Residue-by-residue notes on a nanobody against a STAS/SEC14 domain

The chemical problem here is a mixed surface. The target is a STAS/SEC14 domain-containing protein from Verrucomicrobiota, and the site is mostly helical. Greasy residues (Leu26, Leu30, Leu67, Ala69 to Ala71) sit among charged ones (Glu23, Lys27, Lys63, Arg73), with Tyr33, His60 and His66 in between. A binder has to cover the grease without stranding or clashing with the charges.

Target sequence: MPYKTEWRNRGVCWTYTGTVSGEDILKSNLDIYGDERFDDLKYQIVNLLEAEKIEVSERHMQKVAHLDAAAARTNKRVRVAVVAADKDARLLHELYVKHLSDGGWTSKLFDSIESAEAWVK

The binder is a nanobody, numbered sequentially along the chain shown. Its CDR2 lies over Glu23, Leu26 and Lys63, its CDR3 reaches Tyr33, Ala70 and Arg73, and framework residues Tyr37, Leu45, Trp47 and Trp108 cover Lys27, Leu30 and Gly34.

Starting sequence: QVQLVESGGGLVQPGGSLRLSCAASGFTADPHLYNWYRQVPGQGLEWVTSIFPDGETLYADSVKGRFTVSRDNPKSTVSLQMNSLKPEDTGVYYCMAFRPGRRRSIHWGQGTQVTVSS

Backbone model:
């Protein structure tokens, strides 16, 4: 399992390593919907800086965005900070934002954990 | 009014099988994403499996190869076939559905108890 989930005060951070698939991103999101802390969640940090390879299809990115759009109707106003430097991750983030539109959550791309953490606070 | 009702839980010995069913009603639109979660005593809900509108299935590593999720869209039901059950599979199993385009998009059932014990 190439991701680690860390709960924070009103936040969650995923750190991905190795080869990251669309299934991994779907599973990591599905994991938190059953947690009681989800109802009070204000932010998510998606840390891809340690990922060696990102193999996510547009179809899976659409599914991730649809999951988040549905979750947003239950838990509104979550900030999603994606942390990545890789060109492929940036392109996938653009697709995610396109499919998330009208979902109620806000997503931004950052080059560093520090800048992401500053934005979600 | 949207409702999800689980059934099929029970007591079974290790190595046994159970088939859970989730009947969905009150849904009026597009195919839904259906999910099974389970509550292990003293913990939050653990994701078990999902089946997407396009038929793609995902499984938690702990159940992969032993559990099979399926859907019957004409009957608005989702089934979970659980084989080679282990004591670690004991818990309350909940059906959950994402319902697109509605004011509330996540719906939970009431749960059904599965107990795997000698």
């Amino acid at each position: 399992m190439p991701y680690k989930t860390e709960w924070r005060n009103r936040g969650v951070c995923w750190t991905y390593t190795g080869t990251v698939s669309g299934e991994d991103i779907l599973k990591s999101n599905l994991d938190i919907y059953g947690d009681e802390r989800f109802d009070d969640l204000k932010y998510q940090i998606v840390n891809l800086l340690e990922a060696e390879k990102i193999e996510v299809s547009e179809r899976h990115m659409q599914k991730v965005a649809h999951l988040d759009a549905a979750a947003a109707r239950t838990n509104k106003r979550v900030r999603v900070a994606v942390v990545a430097a890789d060109k492929d991750a940036r392109l996938l983030h653009e697709l995610y934002v396109k499919h998330l539109s009208d979902g109620g959550w806000t997503s931004k791309l950052f080059d560093s954990i520090e800048s992401a953490e500053a934005w979600v606070k | 009014q949207v409702q999800l009702v689980e059934s099929g839980g029970g007591l079974v010995q290790p190595g046994g099988s159970l088939r859970l069913s989730c009947a969905a009603s009150g849904f009026t639109a597009d195919p839904h994403l259906y999910n099974w979660y389970r509550q292990v005593p003293g913990q939050g809900l653990e994701w078990v499996t999902s089946i997407f509108p396009d038929g793609e299935t995902l499984y938690a590593d702990s159940v992969k190869g032993r559990f099979t999720v399926s859907r019957d869209n004409p009957k608005s039901t989702v089934s979970l076939q659980m084989n080679s059950l282990k004591p670690e599979d004991t818990g309350v199993y909940y059906c959950m559905a994402f319902r697109p385009g509605r004011r509330r998009s996540i719906h939970w059932g009431q749960g059904t108890q599965v107990t795997v014990s000698s």

All structures and effects below come from a prediction model, not from measurement, and real binding may differ. Each design is compared with the parent sequence, meaning the best one so far.

1. The first design carries N35D and D54E. Asn35, in CDR1, only grazes the target's Leu30. Asp54, in CDR2, contacts Arg59 and forms salt bridges with Arg59 and Lys63. The design is far less likely to bind, by the model, and the parent sequence stays. No reliable placement of the pair emerges, so there are no new contacts to read. Glu keeps the negative charge, so its extra length may be part of the trouble, though N35D could equally be responsible.

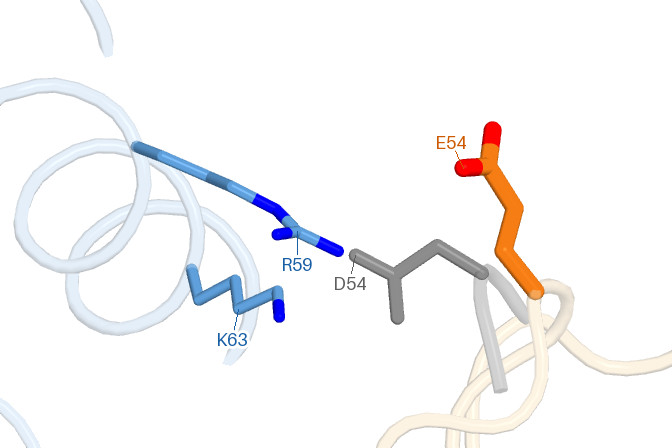
D54E in orange over the old Asp in gray, laid onto the earlier pose, with the target's Arg59 and Lys63 in blue. Each close-up shows one of several predicted models, with close polar atoms joined by dashes; only those that persist from model to model count as bonds in the text.

2. Next come D54N and L58I. Asp54 holds its salt bridges to Arg59 and Lys63, while Leu58, also in CDR2, rests against the target's Glu23 and Leu26. The predicted effect is strongly negative, and neither replacement is kept. The model again cannot place the binder with confidence. Asn has no charge to offer the two basic residues, which probably hurts, but L58I is not separated from it.

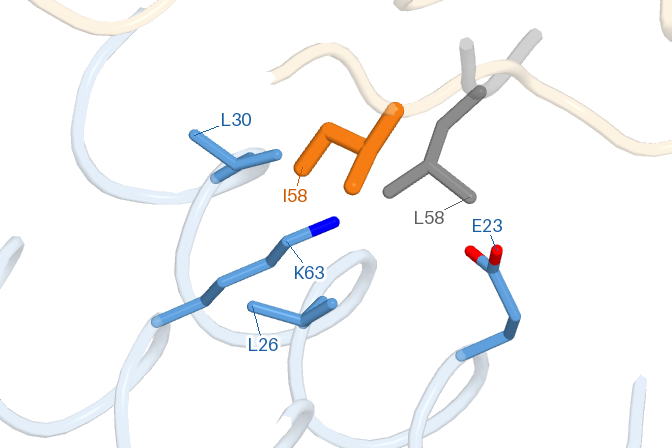
L58I beside the target's Glu23, Leu26, Leu30 and Lys63.

3. This design combines F52L, L58E and R103M. Phe52, in CDR2, covers Leu26 and Lys63; Leu58 lies on Glu23 and Leu26; Arg103, in CDR3, makes slight contact with Arg73. It ranks far lower than the parent sequence, which is retained. The predicted complex has no dependable arrangement. One plausible cost is L58E, which brings a negative charge towards the target's Glu23, but the three replacements cannot be told apart.

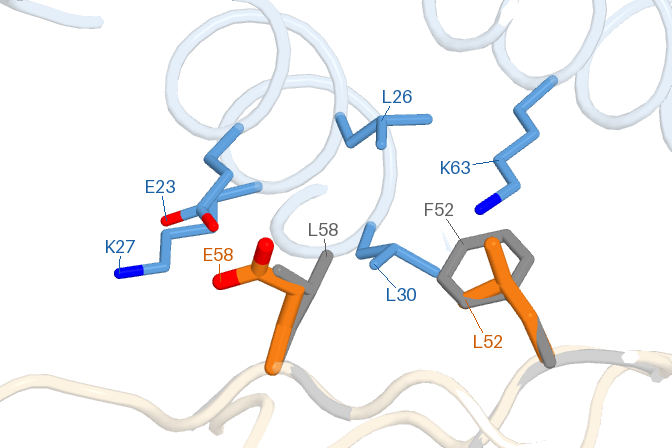
L58E and F52L laid onto the earlier pose, near the target's Glu23, Leu26, Lys27, Leu30 and Lys63.

4. Here the replacements are F52R, Y59V and R103S. Phe52 covers Leu26 and Lys63, Tyr59 in CDR2 makes a hydrogen bond to Lys27 through its own backbone, and Arg103 lightly meets Arg73. By the score the design is vastly inferior, so the parent sequence is unchanged. Its contacts cannot be read, because the modelled pose is not trustworthy. Arg at 52 swaps an aromatic ring for a positive charge close to Lys63, a likely source of repulsion.

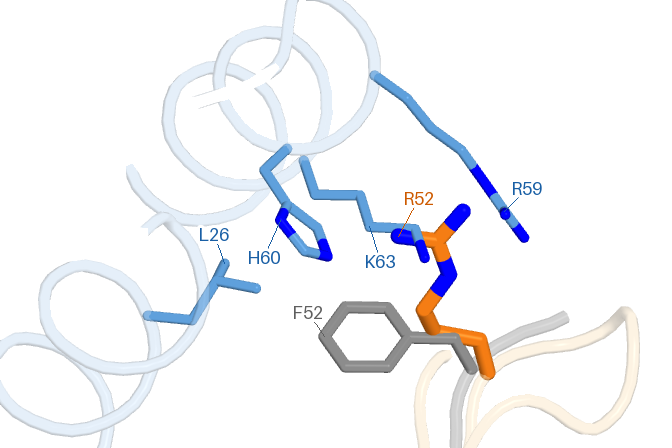
F52R laid onto the earlier pose, with the target's Leu26, Arg59, His60 and Lys63.

5. Two shortened side chains are tried together, L58A and I106V. Leu58 sits on Glu23 and Leu26, and Ile106, in CDR3, skims Ala70, Ala71 and Thr74. The result is a much poorer predicted binder, and the parent sequence carries on. Once more the model finds no convincing placement. Ala is much smaller than Leu and probably leaves Leu26 less well covered; I106V is the milder change, though its share is not isolated.

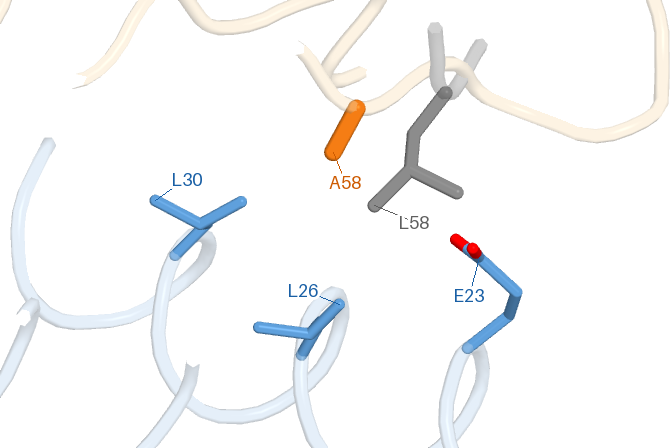
L58A close to the target's Glu23, Leu26 and Leu30.

6. D54G and Y59W are both in CDR2. Asp54 supplies the salt bridges to Arg59 and Lys63, and Tyr59 supplies the backbone hydrogen bond to Lys27. The design is far less likely to bind, by the model, and is set aside. No contact survives in a form that can be relied on. Gly has no side chain with which to answer the two positive charges, which may account for much of the loss, with Y59W as an unresolved partner.

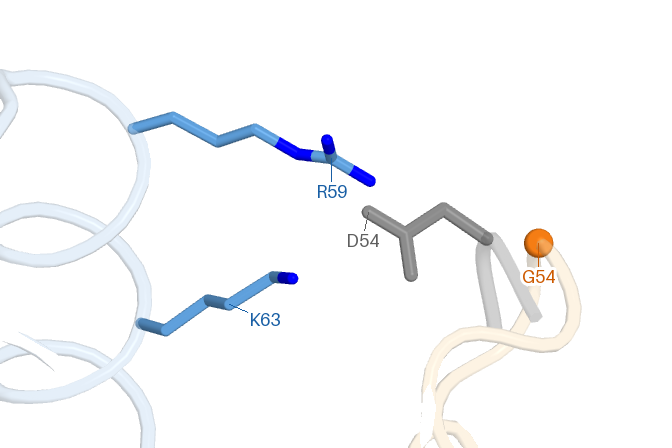
D54G laid onto the earlier pose, facing the target's Arg59 and Lys63.

7. N35M in CDR1 is paired with D54Q in CDR2. Asn35 has only a marginal contact with Leu30, whereas Asp54 is salt-bridged to Arg59 and Lys63. The predicted effect is negative and large; the parent sequence remains as it was. The position of the binder on the target is left uncertain. Gln is polar but uncharged, so the salt bridges are no longer available, a probable contributor alongside whatever N35M does.

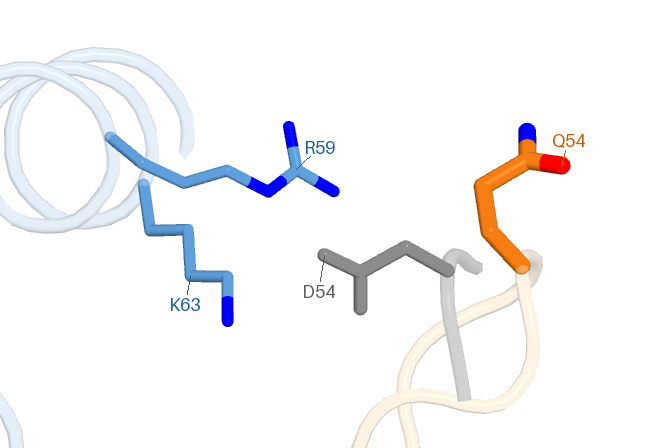
D54Q near the target's Arg59 and Lys63.

8. This design has F52L, D54S and R103Y. Phe52 covers Leu26 and Lys63, Asp54 pairs with Arg59 and Lys63, and Arg103 touches Arg73 only weakly. It ranks far below the parent sequence, and none of the three is carried forward. The model offers no steady interface to inspect. Losing the aromatic ring at 52 and the charge at 54 together plausibly weakens the predicted hold around Lys63, but the split between them is unknown.

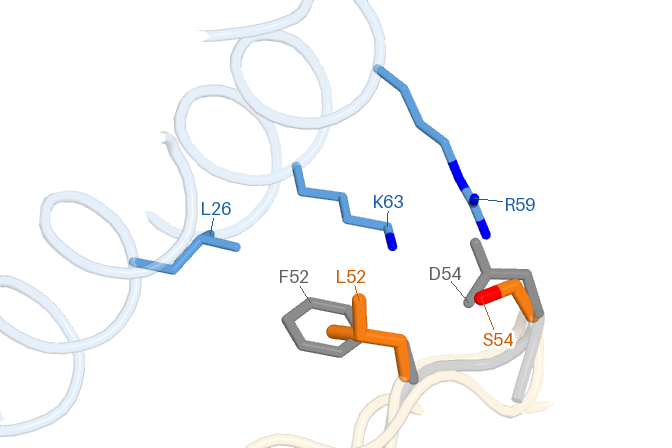
F52L and D54S laid onto the earlier pose, by the target's Leu26, Arg59 and Lys63.

9. F52W exchanges one aromatic residue for a larger one, and G101S alters a CDR3 position with no lasting target contact. Phe52 starts out against Leu26 and Lys63. The design is level with the parent sequence by the score, so neither replacement is adopted. Trp52 covers the same two residues, and Leu58 now also reaches Lys27. In exchange, Asp54 loses its contact with Arg59 and Glu56 its hydrogen bond to His60. These mixed changes may roughly cancel.

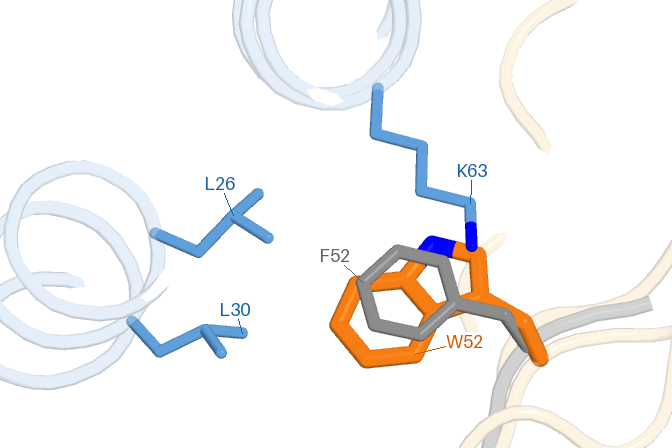
F52W against the target's Leu26, Leu30 and Lys63.

10. Three CDR3 replacements arrive together: F98T, R103N and I106T. Phe98 covers Tyr33, Leu67 and Ala70; Arg103 grazes Arg73; Ile106 skims Ala70, Ala71 and Thr74. The design is inferior by the score, and the parent sequence holds. Thr98 keeps only Ala70, Asn103 has no stable contact, and Thr106 rests on Arg73. Arg104 picks up Ala69, while Ser105 lets go of Ala70. The smaller, more polar Thr98 probably covers the greasy patch less well.

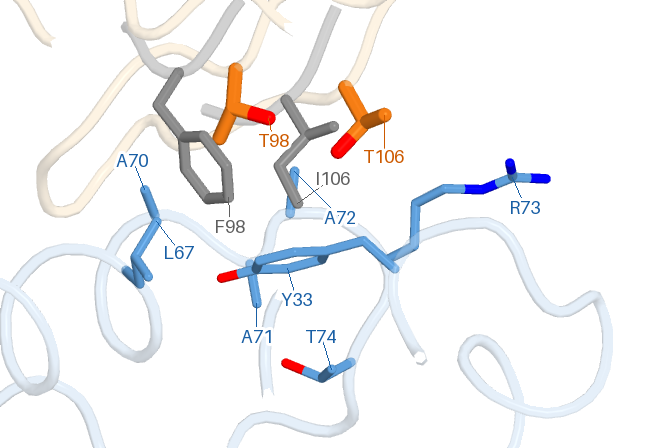
F98T and I106T near the target's Tyr33, Leu67, Ala70 and Arg73.

11. E56Y in CDR2 comes with R99D and R102Y in CDR3. Glu56 bridges to Lys63 and hydrogen-bonds to His60, but it also sits close to the target's Glu23, negative against negative. Arg99 has no steady contact, and Arg102 makes a backbone hydrogen bond to Arg73. This is a better predicted binder, and all three replacements enter the parent sequence. Tyr56 hydrogen-bonds to Glu23 and His60 and lies against Lys63. Asp99 and Tyr102 only brush Arg73, and Phe52 loses Leu26. Relief of the repulsion at Glu23 is a likely benefit, though no design isolates it.

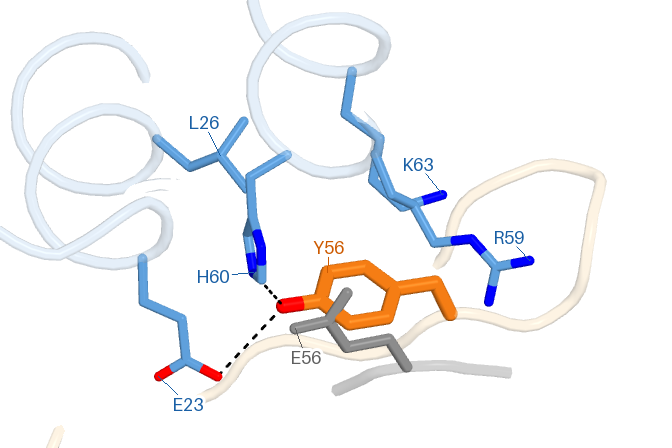
E56Y among the target's Glu23, Leu26, Arg59, His60 and Lys63.

12. On the updated parent sequence, L58K is joined by F98L. Leu58 now covers Glu23, Leu26 and Lys27, and Phe98 covers Tyr33 and Ala70. The design is far less likely to bind, by the model, and both replacements are dropped. The predicted pose is too uncertain to show what either new residue does. Lys58 would bring a positive charge near Lys27, a plausible penalty, but F98L may matter as well.

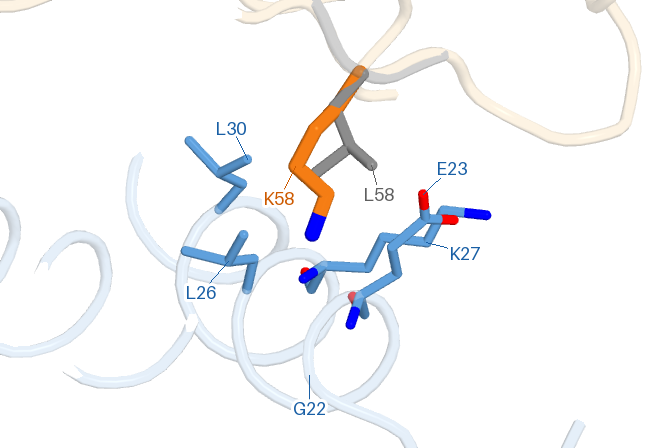
L58K laid onto the earlier pose, by the target's Glu23, Leu26, Lys27 and Leu30.

13. P100Y and S105W both put large aromatic residues into CDR3. Pro100 makes a backbone hydrogen bond to Arg73. Ser105 touches Ala70 and Arg73, and hydrogen-bonds to the backbone of Ala70 and to Thr74. The predicted effect is close to nil, and the parent sequence stays. Tyr100 finds no steady contact, while Trp105 still covers Ala70 and Arg73 without the hydrogen bonds. The wider aromatic surface may offset that lost polar bonding.

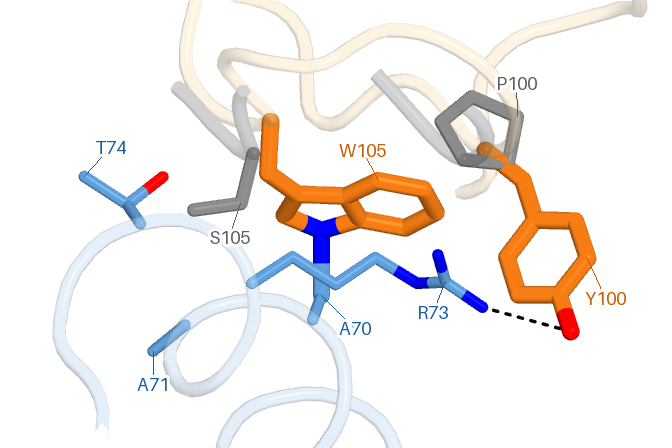
S105W and P100Y near the target's Ala70, Ala71, Arg73 and Thr74.

14. Y56R and F98M are tried next. Tyr56 hydrogen-bonds to Glu23 and His60 and lies on Lys63; Phe98 covers Tyr33 and Ala70. The design ranks far lower, so Tyr56 and Phe98 both remain. No firm placement results, and the new contacts are unknown. Arg56 would set a positive charge near Lys63, a reasonable suspect for part of the drop, with F98M as the other.

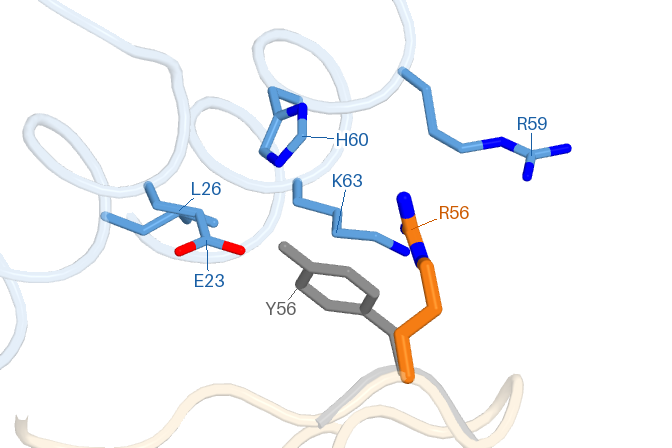
Y56R laid onto the earlier pose, with the target's Glu23, Arg59, His60 and Lys63.

15. F98I and P100I place two branched aliphatic residues in CDR3. Phe98 covers Tyr33 and Ala70, and Pro100 makes its backbone hydrogen bond to Arg73. The design is superior by the score, and both replacements join the parent sequence. Ile98 keeps Tyr33 but not Ala70, Ile100 now rests on His66, and Arg104 adds Ala69. Ser105 gives up its hydrogen bond to the backbone of Ala70. The new greasy contact at His66 may help, but the two replacements are not separated.

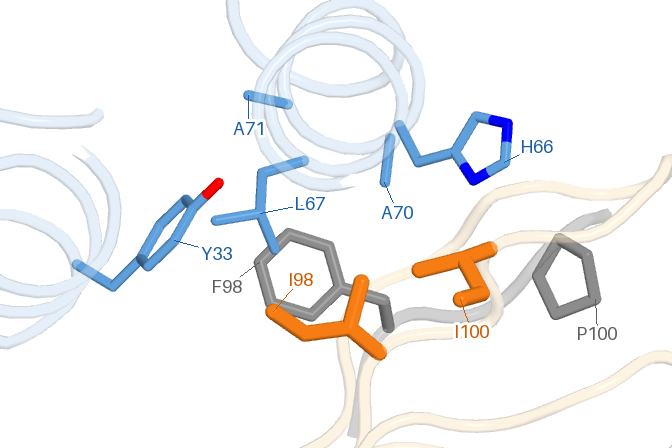
F98I and P100I beside the target's Tyr33, His66, Leu67 and Ala70.

16. N35Q in CDR1 accompanies R104W in CDR3. Asn35 grazes Leu30; Arg104 lies along Ala69, Ala70 and Arg73 and hydrogen-bonds to the target's Ser101. This is a poorer predicted binder, and the parent sequence is kept. Yet Gln35 gains a hydrogen bond to the backbone of Leu30, and Trp104 spreads over Tyr33, Phe38, Leu67, Ala70 and Ala71, with a backbone hydrogen bond to Thr74. The contacts do not explain the drop; the lost bond to Ser101 is only one candidate.

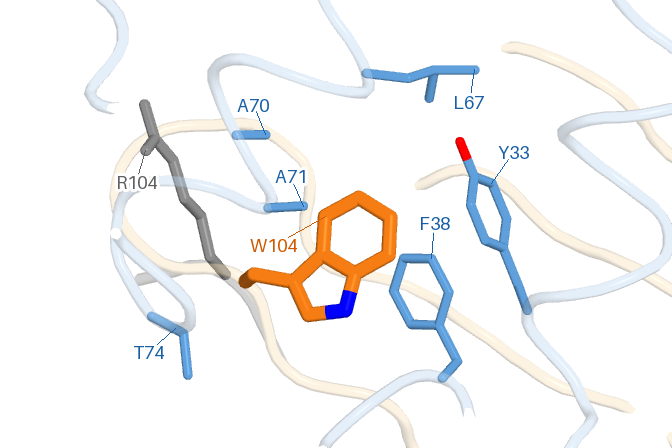
R104W, with the old binder laid onto the new pose, near the target's Tyr33, Phe38, Leu67 and Ala70.

17. Y59W in CDR2 is combined with M96F in CDR3. Tyr59 makes a backbone hydrogen bond to Lys27, and Met96 covers Tyr33. The design ranks lower than the parent sequence, and neither replacement is retained. Trp59 still makes the backbone bond, Phe96 still covers Tyr33, and Arg103 even gains a backbone hydrogen bond to Arg73. Nothing in these contacts accounts for the loss.

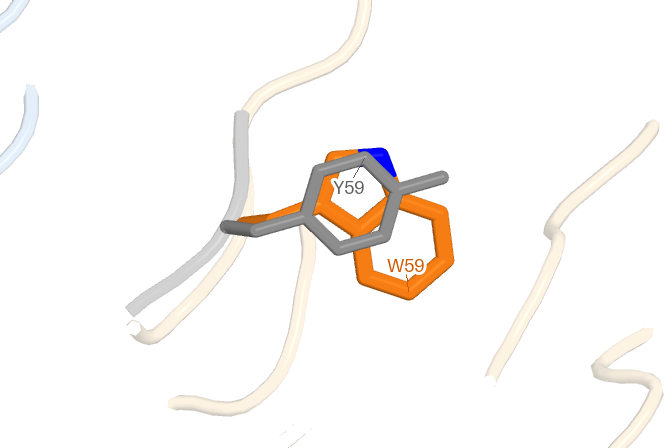
Y59W, with no target residue close enough to be drawn.

18. N35K is paired with D54E. Asn35 still has only a slight contact with Leu30, and Asp54 still forms salt bridges with Arg59 and Lys63. The predicted effect is negative, and by a wide margin, so the parent sequence goes on unchanged. The model gives no pose worth interpreting. As in the first design, Glu54 preserves the charge but not the length of Asp, which may matter; Lys35, a charge beside greasy Leu30, is an equally open possibility.

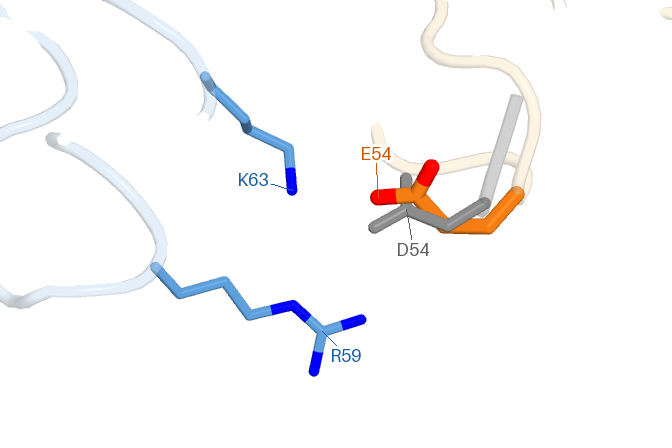
D54E laid onto the earlier pose, with the target's Arg59 and Lys63.

19. L33V in CDR1 goes together with F52W in CDR2. Leu33 lightly touches Leu30 and Leu67, and Phe52 covers Leu26 and Lys63. The design is more likely to bind, by the model, and both replacements are taken into the parent sequence. Val33 keeps a faint contact with Leu67, and Trp52 holds Leu26 and Lys63. Leu58 reaches Lys27, Ile98 reaches Leu67, and Arg103 gains a backbone hydrogen bond to Arg73. Trp52's larger aromatic surface may contribute, but F52W only drew level when paired with G101S, so the credit stays shared.

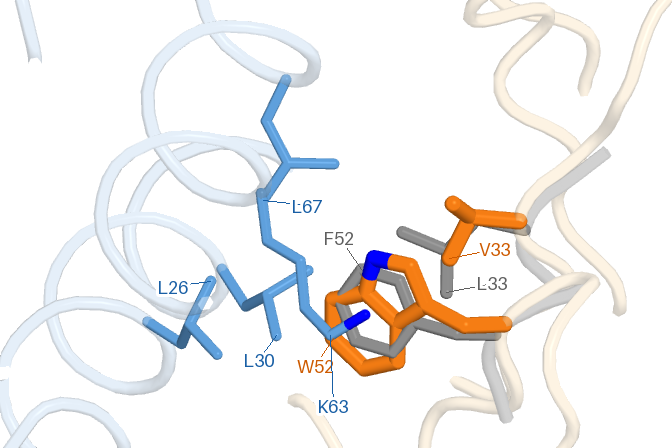
F52W and L33V near the target's Leu26, Leu30, Lys63 and Leu67.

That design is the best overall. It carries L33V, F52W, E56Y, F98I, R99D, P100I and R102Y, and it ranks far above the starting sequence, with a confidently predicted interface.

Final sequence: QVQLVESGGGLVQPGGSLRLSCAASGFTADPHVYNWYRQVPGQGLEWVTSIWPDGYTLYADSVKGRFTVSRDNPKSTVSLQMNSLKPEDTGVYYCMAIDIGYRRSIHWGQGTQVTVSS

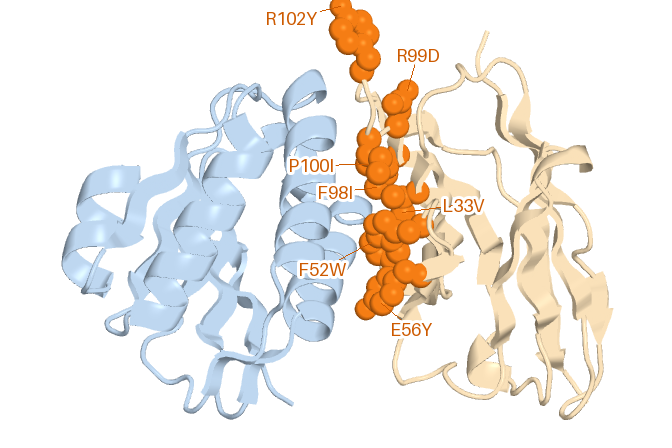
The whole final complex, target in pale blue and binder in pale orange, with the side chains that differ from the start as orange spheres.

What does this target want from a binder? The predictions favor a CDR2 that mixes grease, aromatic rings and one well-placed negative charge. At 52, keep a large aromatic residue over Leu26 and Lys63: Phe and Trp both serve, while the designs with Leu or Arg fall far behind. At 54, keep Asp for its salt bridge to Lys63. Every design that replaces it, even with Glu, does far worse, though always with a second replacement present. At 58, keep Leu against Glu23, Leu26 and Lys27; designs with Ile, Ala, Glu or Lys all drop sharply, again never alone. At 56, Tyr suits the mixed setting of Glu23, His60 and Lys63, and Arg looks risky.

In CDR3, the predictions favor greasy side chains: Met96 on Tyr33, Ile98 on Tyr33 and Leu67, and Ile100 on His66. Position 98 is not simply a matter of grease, since the designs with Leu and Met there fail, but their partners at 58 and 56 may be to blame. Arg104 along Ala69, Ala70 and Arg73 is worth keeping, as the one design with Trp there ranks lower despite broad contacts.

The framework side of the interface, Tyr37, Leu45, Trp47, Asp61 and Trp108, is never varied, so its value is assumed rather than tested. Asn35 is best left alone for now, since no design that changes it improves the prediction, although each carries another replacement too.

What to avoid, on these predictions, is a positive charge at 52, 56 or 58, a negative charge at 58, and any loss of Asp54. It is also unwise to judge a design by the breadth of its contacts alone. Single replacements at 54, 58 and 98 would be the most useful next check, because they would separate effects that are tangled together here.